Researcher: What surface does this nanobody cover on its target, the DUF1659 domain-containing protein from Lacticaseibacillus? Here are the sequences, each numbered sequentially.

Target: MSRNITSQTIVYTLTDPENEAFKQVRRMNNVDPDAKDEELLAIGQAFAKLYPNAALTSTVLQQQAAIVA

Starting nanobody: QVQLQESGGGLVQPGGSLRLSCAASGRISRRDLNGWFRQAPGKGREFVASIVLIGSRIDYTDSVKGRFTISRDNAKNTMYLQMNNLKPEDTATYYCARVDIELRGRRIYLELHWGQGTQVTVSS

Co-folded model of the target and the binder:
């Protein structure tokens, strides 16, 4: 009996501690089930790097899975 | 030292198309995030589209979905933005960006590069 991940989506939230109006949400669908946590976090931090003062404040992995006997 | 060079901008009528290119040269990481941003006069730089090398994961800002397509030719180290059905509100300087990503154990190293920009003007 096992869980087979059928889809993965990751959602990154970027905020700016010096500008409370700044918020960017980046969504990546179809994330490889074998992707490692450090790789996923690095991508989120790369998104934040594109903005002068942004920080990655949330990284949420959403999974759907089938339970198979 | 990575350098990015945009090309393909120009003047086009509403409904027209342009294809932007962003060629990267210099030492290039095998892990990266690539994107296009745009800046209209008097406005901040806004996100347009991104592509992450691993898994070809793509994201777009809502106002360009269905009209713009980001792609990448890894052999040429070139990213493209195909812009169809252009509208006057798409008028801006378009910048490509690249963040090179290196993982060493639990440490993450990021290096940001921007292009110089290419002008896209949509006007009748």
């Amino acid at each position: 009996m096992s869980r087979n991940i059928t889809s993965q989506t990751i959602v990154y939230t970027l905020t700016d501690p010096e500008n409370e109006a700044f918020k960017q949400v980046r969504r990546m669908n179809n994330v490889d089930p074998d992707a490692k946590d450090e790789e996923l976090l690095a991508i989120g931090q790369a998104f934040a790097k594109l903005y002068p003062n942004a920080a990655l404040t949330s990284t949420v992995l959403q999974q759907q899975a089938a339970i198979v006997a | 030292q990575v350098q990015l060079q945009e090309s393909g901008g120009g003047l086009v009528q509403p409904g027209g198309s342009l294809r932007l290119s962003c060629a990267a040269s210099g030492r290039i990481s095998r892990r990266d995030l690539n994107g296009w941003f745009r800046q209209a006069p008097g406005k901040g730089r806004e996100f347009v589209a991104s592509i992450v090398l691993i898994g070809s994961r793509i994201d777009y800002t809502d106002s360009v979905k269905g009209r713009f397509t980001i792609s990448r030719d890894n052999a040429k180290n070139t990213m493209y933005l195909q812009m169809n059905n252009l509208k006057p509100e798409d008028t801006a300087t378009y910048y490509c960006a690249r963040v090179d990503i290196e993982l060493r154990g639990r440490r993450i190293y990021l290096e940001l590069h921007w292009g110089q920009g290419t002008q896209v003007t949509v006007s009748s």

Modeller: It covers a helical face running from Glu38 to Leu50, plus a strand and loop around Arg26, Met28 and Val31. The structures and outcomes here all come from computation, with no experimental test behind them.

Researcher: What does Ile54Val do? Ile54, in the binder's CDR2, has no steady target contact.

Modeller: It is predicted to be harmless, with no real gain, so the starting design stays. Valine touches the target's Ile43, but that apparently matters little.

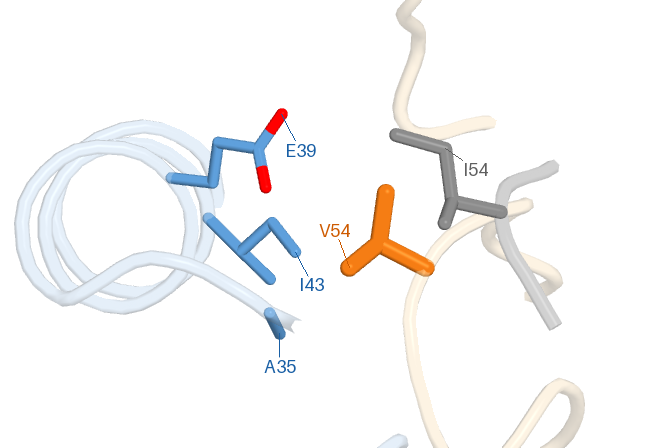
Ile54Val near the target's Ala35, Glu39 and Ile43, with the old side chain gray, the new one orange and target residues blue. In every panel, a dashed line is a polar contact in that particular model; a bond that most other predictions lack is treated as absent in the text.

Researcher: And Arg57Tyr? This CDR2 arginine lies against the target's Met28 and Val31.

Modeller: That is predicted to be very helpful, giving a new best design so far. Tyrosine keeps both contacts and hydrogen-bonds to the backbone of the target's Asp32. A ring with a polar tip probably suits nonpolar side chains bordered by exposed backbone.

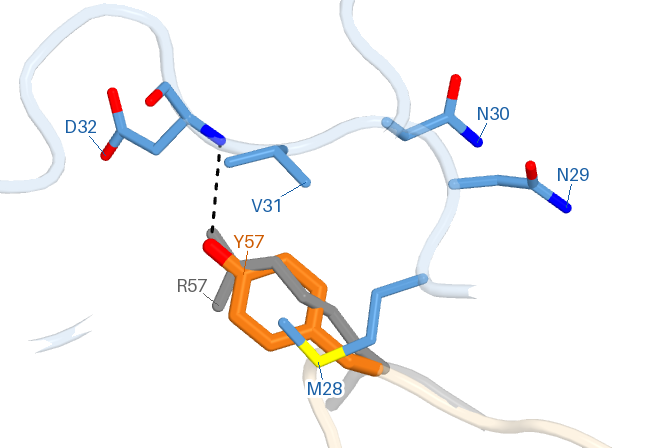
Arg57Tyr beside the target's Met28 through Asp32.

Researcher: With Tyr57 carried forward, what about Val52Leu? Val52 in CDR2 meets the target's Met28 and Ile43.

Modeller: The prediction is that it is very harmful. Leucine touches the same pair, so the contacts don't explain it; the space may be too tight for a longer side chain.

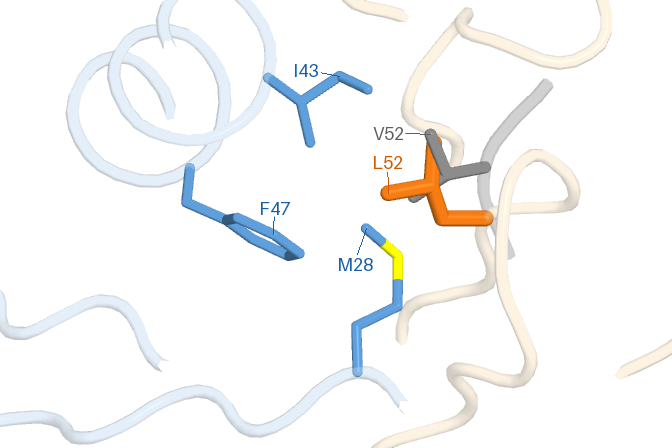
Val52Leu with the target's Met28, Ile43 and Phe47.

Researcher: How does Tyr57Trp fare, replacing the ring that touches the target's Met28, Val31 and Asp32 backbone?

Modeller: It is predicted to be harmful. Tryptophan additionally reaches the target's Leu40 and Ile43, and bonds to the Asn30 backbone instead. But the binder's Asp59 loses its hold on the target's Arg27, so the bigger ring may disturb its neighbours.

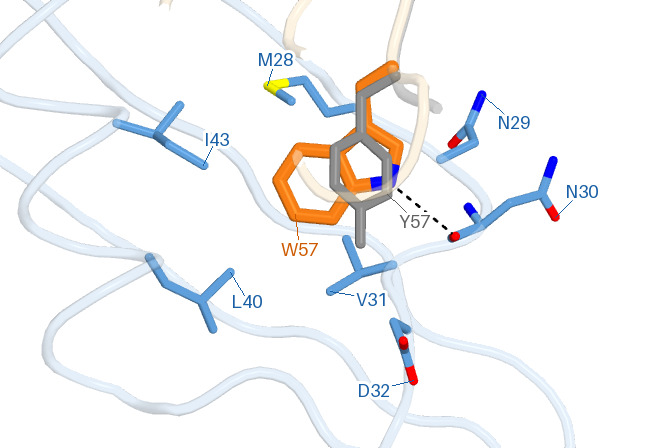
Tyr57Trp among the target's Met28 through Asp32, Leu40 and Ile43.

Researcher: What about Tyr57Phe at that same site, together with Ile108Val, where a CDR3 isoleucine touches the target's Ala42?

Modeller: The pair is predicted to be harmful. The binder shifts, putting Phe57 against the target's Arg26, Met28 and Phe47, while Val108 still meets Ala42. Losing the hydroxyl and its hydrogen bond could matter, but this variant can't separate the substitutions.

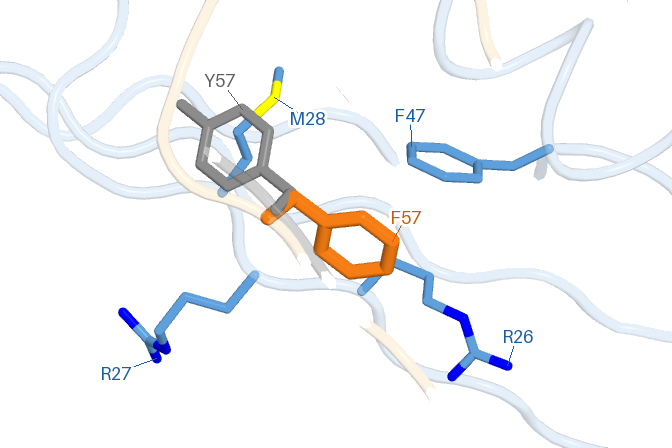
Tyr57Phe near the target's Arg26, Arg27, Met28 and Phe47, with the old binder laid onto the new pose.

Researcher: Leu33 in CDR1 rests on the target's Ala46 and Phe47. What does Leu33Ile do?

Modeller: It comes out as harmful in the prediction. Isoleucine keeps both partners and adds Ile43, but the binder's Ser50 leaves the target's Phe47. Branching nearer the backbone may fit less well.

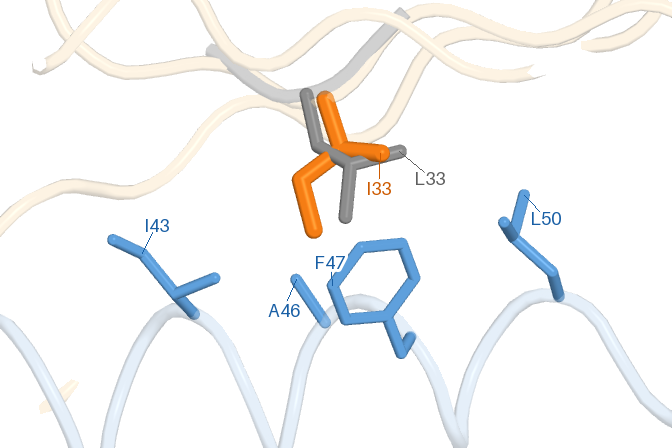
Leu33Ile facing the target's Ile43, Ala46, Phe47 and Leu50.

Researcher: Suppose that leucine changes through Leu33Asn, along with Leu53Tyr at a CDR2 position without steady target contact?

Modeller: This variant is predicted to be very harmful, and no reliable binding arrangement emerges. A polar amide would plausibly suit that nonpolar patch poorly, though Tyr53 may contribute.

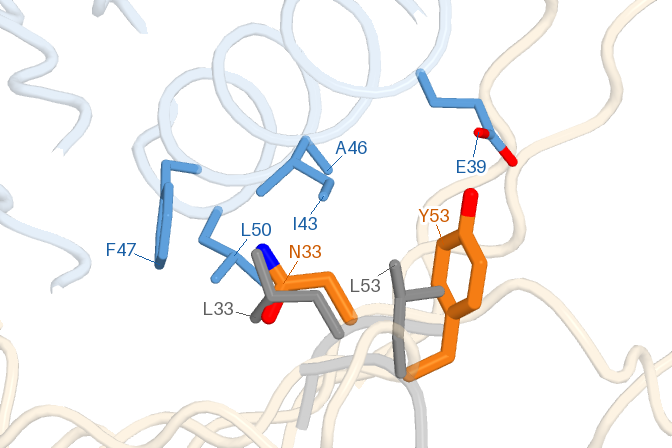
Leu33Asn and Leu53Tyr with the target's Glu39, Ile43, Ala46, Phe47 and Leu50.

Researcher: What of Ser50Leu with Leu110Tyr? Ser50 in CDR2 touches the target's Phe47; Leu110 in CDR3 covers Gln45, Ala46 and Lys49.

Modeller: Together they are predicted to be very harmful. The new leucine adds the target's Leu50 and the tyrosine adds Ala42, but the binder moves, parting its Val52 from Ile43 and its Tyr57 from Val31. Either larger side chain might force that shift.

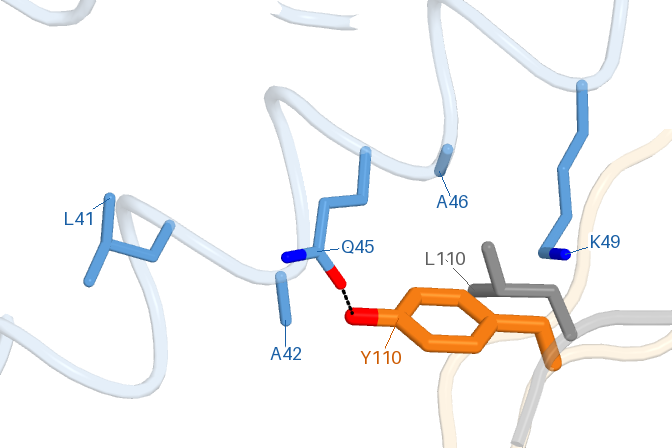
Leu110Tyr beside the target's Leu41, Ala42, Gln45, Ala46 and Lys49.

Researcher: Back at the valine against the target's Met28 and Ile43, how about Val52Ile?

Modeller: That is predicted to be harmful, though less so than leucine. Isoleucine keeps both contacts and adds the target's Phe47. Both replacements add a carbon, suggesting that valine already fills the space.

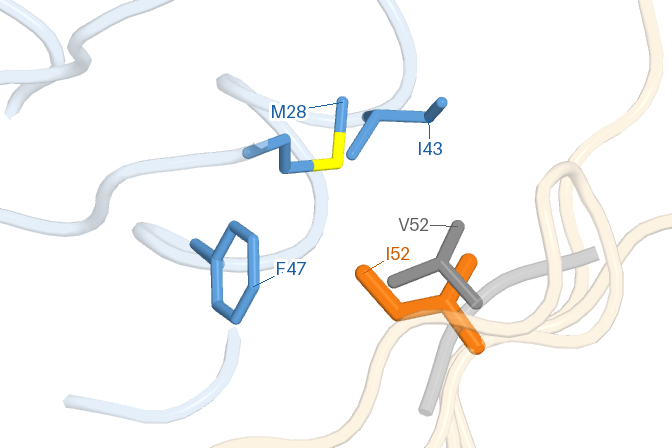
Val52Ile with the target's Met28, Ile43 and Phe47.

Researcher: And Ser50Thr alone, at the serine touching the target's Phe47?

Modeller: Small as it is, the substitution is predicted to be very harmful. Threonine still touches Phe47, but the binder's Tyr57 and Asp59 both lose their hydrogen bonds to target backbone. The extra methyl probably crowds this part of CDR2.

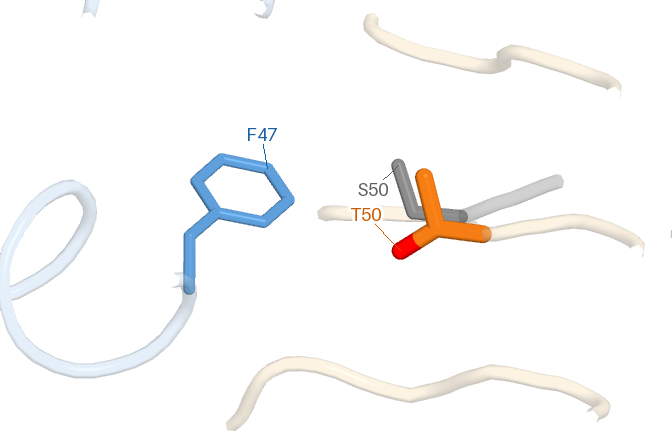
Ser50Thr beside the target's Phe47.

Researcher: What does Leu33Pro do to the binder's contact with Ala46 and Phe47?

Modeller: It is predicted to be very harmful. Proline retains both partners, yet the binder's framework residues Phe37 and Phe47 lose the target's Tyr51 and Arg26, respectively. Proline's constrained backbone may reshape the surrounding surface.

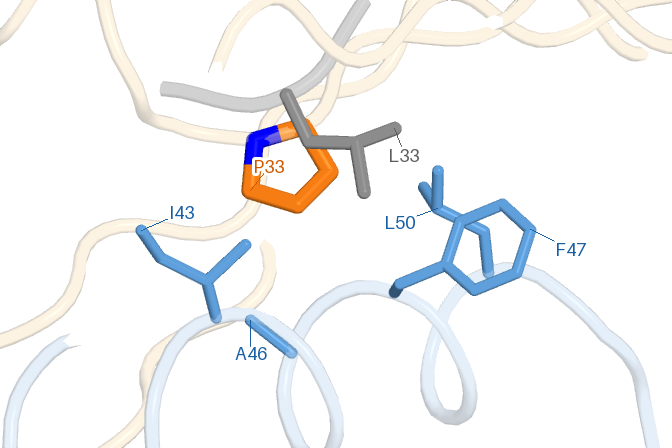
Leu33Pro facing the target's Ile43, Ala46, Phe47 and Leu50.

Researcher: Val99 in CDR3 sits on the target's Ala46 and Leu50. What about Val99Arg?

Modeller: Arginine is predicted to be very harmful, leaving the binder's placement uncertain. A long, charged side chain likely fits badly on this nonpolar spot, close to the target's positive Lys49.

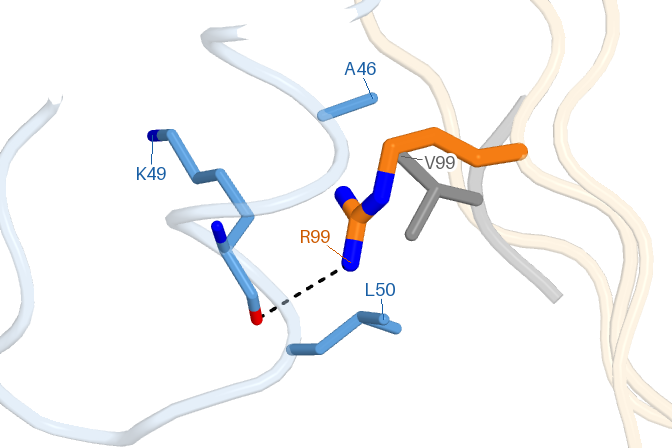
Val99Arg near the target's Ala46, Lys49 and Leu50.

Researcher: And Asp59Lys? This CDR2 aspartate touches the target's Arg27 and hydrogen-bonds to its backbone.

Modeller: Reversing the charge is predicted to be very harmful. Lysine lands near the target's Arg26 and the binder shifts. Repulsion between positive charges and the lost hydrogen bond are likely causes.

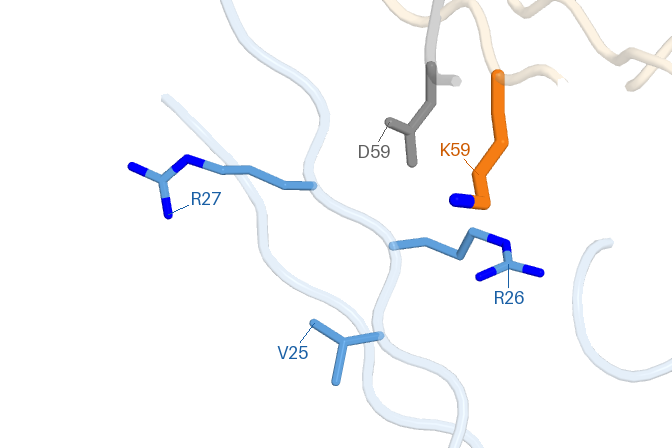
Asp59Lys beside the target's Val25, Arg26 and Arg27.

Researcher: How does Leu33Phe fare, putting a ring where leucine meets the target's Ala46 and Phe47?

Modeller: In the prediction it is very harmful. The ring also reaches the target's Leu50, but the binder's Ser50 and Asp59 lose contacts with Phe47 and Arg27. Added bulk may pry the neighbouring surfaces apart.

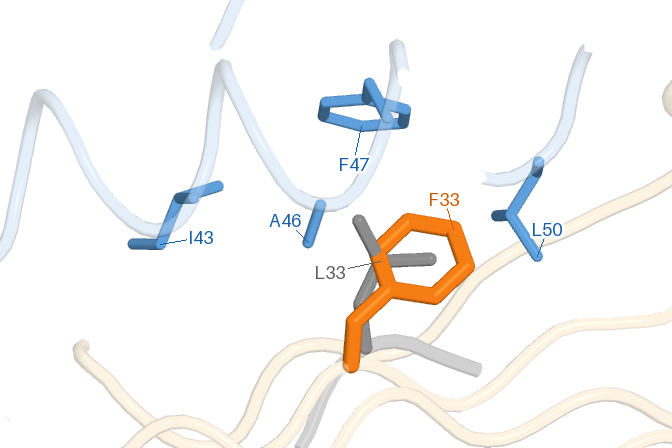
Leu33Phe facing the target's Ile43, Ala46, Phe47 and Leu50.

Researcher: What about Leu53Thr with Ile108Val? Leu53 has no steady target partner, and Ile108 touches Ala42.

Modeller: This pair is predicted to be helpful, and both substitutions enter the best design so far. Thr53 has no steady partner either, Val108 keeps Ala42, and the binder's Leu33 gains the target's Leu50. These contacts explain little, and neither substitution can be credited alone.

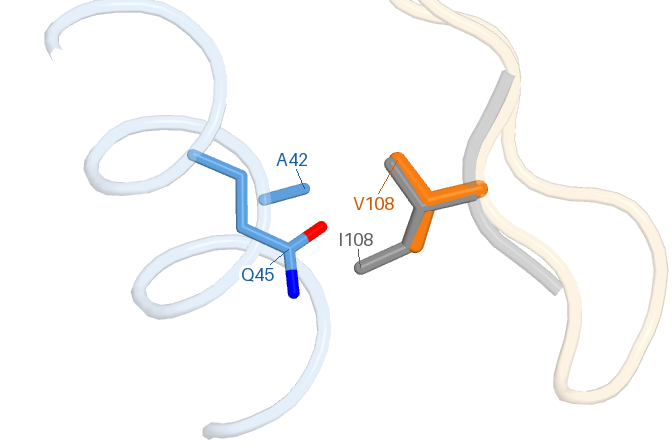
Ile108Val beside the target's Ala42 and Gln45.

Researcher: The binder's Val99 now touches Ala46, Lys49 and Leu50. What does Val99Ile do?

Modeller: It is predicted to be very harmful. The partners are unchanged, so they offer no explanation. Given arginine's result too, there may be no room beyond valine.

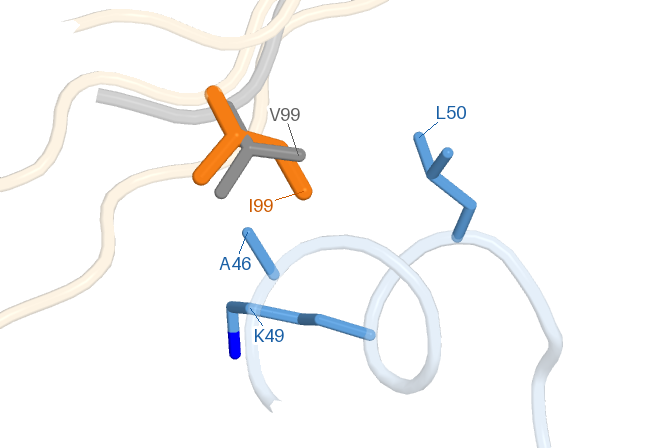
Val99Ile near the target's Ala46, Lys49 and Leu50.

Researcher: Arg31 in CDR1 forms a salt bridge with the target's Glu39. What about Arg31Phe?

Modeller: Phenylalanine is predicted to be helpful, and this becomes the best design so far. The ring lies across the target's Glu39, Ala42 and Ile43, and the binder's Tyr57 gains Ile43. Covering that nonpolar surface probably outweighs a salt bridge that competes with water.

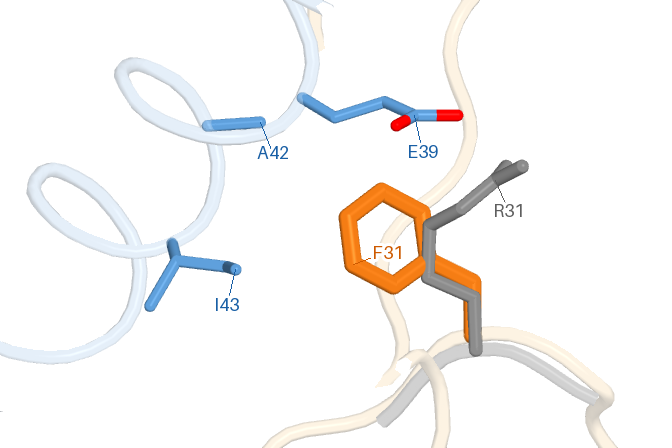
Arg31Phe against the target's Glu39, Ala42 and Ile43.

Researcher: And Leu33Ala with Val99Tyr? Both old residues touch the target's Ala46 and Leu50; Leu33 also meets Phe47, and Val99 meets Lys49.

Modeller: The combination is predicted to be very harmful, with no dependable placement of the binder. Alanine could leave a cavity and tyrosine could crowd the helix, but their effects aren't separated.

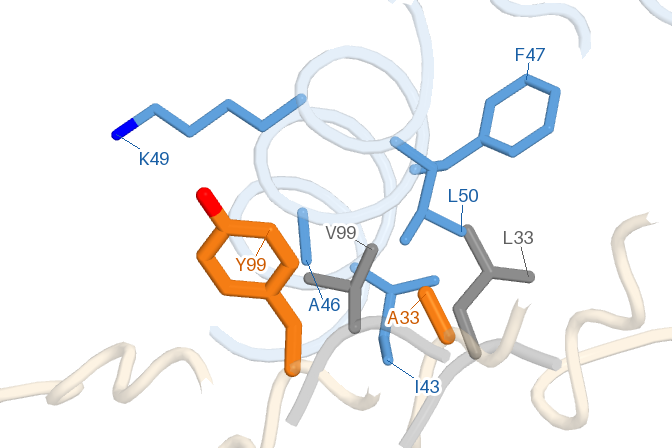
Leu33Ala and Val99Tyr with the target's Ile43, Ala46, Phe47, Lys49 and Leu50.

Researcher: What about Asp59Trp with Leu103Asn? Asp59 now salt-bridges to the target's Arg26 and bonds to the Arg27 backbone; Leu103 in CDR3 lies along Glu38 and Glu39.

Modeller: That variant is predicted to be very harmful. Tryptophan touches the target's Arg26, Met28 and Phe47 without either polar link, while asparagine only grazes Glu39. Either loss could be responsible.

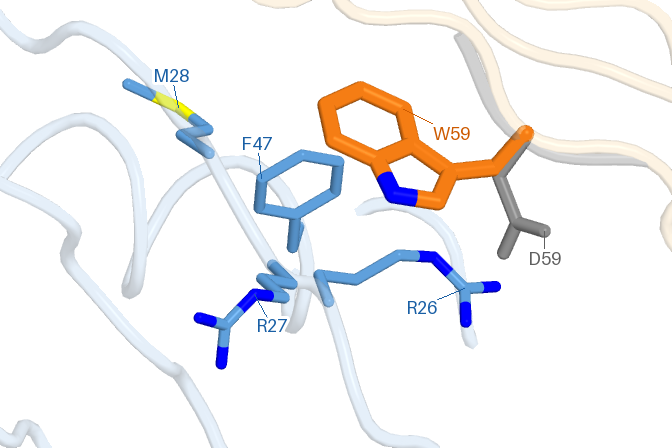
Asp59Trp near the target's Arg26, Arg27, Met28 and Phe47, with the old binder laid onto the new pose.

Researcher: Which design is best overall?

Modeller: The one carrying Arg31Phe, Leu53Thr, Arg57Tyr and Ile108Val. It is predicted to be far better than the start, with a confidently modelled interface.

Final nanobody: QVQLQESGGGLVQPGGSLRLSCAASGRISRFDLNGWFRQAPGKGREFVASIVTIGSYIDYTDSVKGRFTISRDNAKNTMYLQMNNLKPEDTATYYCARVDIELRGRRVYLELHWGQGTQVTVSS

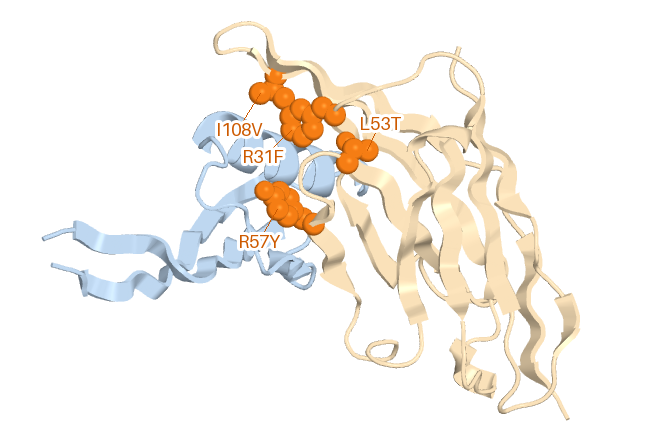
The whole final complex, with the target pale blue, the binder pale orange and side chains that differ from the start as orange spheres.

Researcher: So what does this target want from a binder?

Modeller: The predictions favor closely fitted nonpolar side chains over the target's Ala42, Ile43, Ala46, Phe47 and Leu50. On the binder, that means a ring at 31, leucine at 33 and valines at 52 and 99, with a small serine at 50. The binder's Phe37, Phe47, Ile101 and Leu112 add contacts, though they were never varied.

Along the target's strand and loop, the predictions favor Tyr57, which covers Met28 and Val31 while bonding to the Asp32 backbone, and a negative Asp59 facing Arg26 and Arg27. They argue against extra bulk at binder positions 33, 50, 52 and 99, proline or isoleucine at 33, positive charge at 59 or 99, and added contacts that come at the cost of existing backbone hydrogen bonds.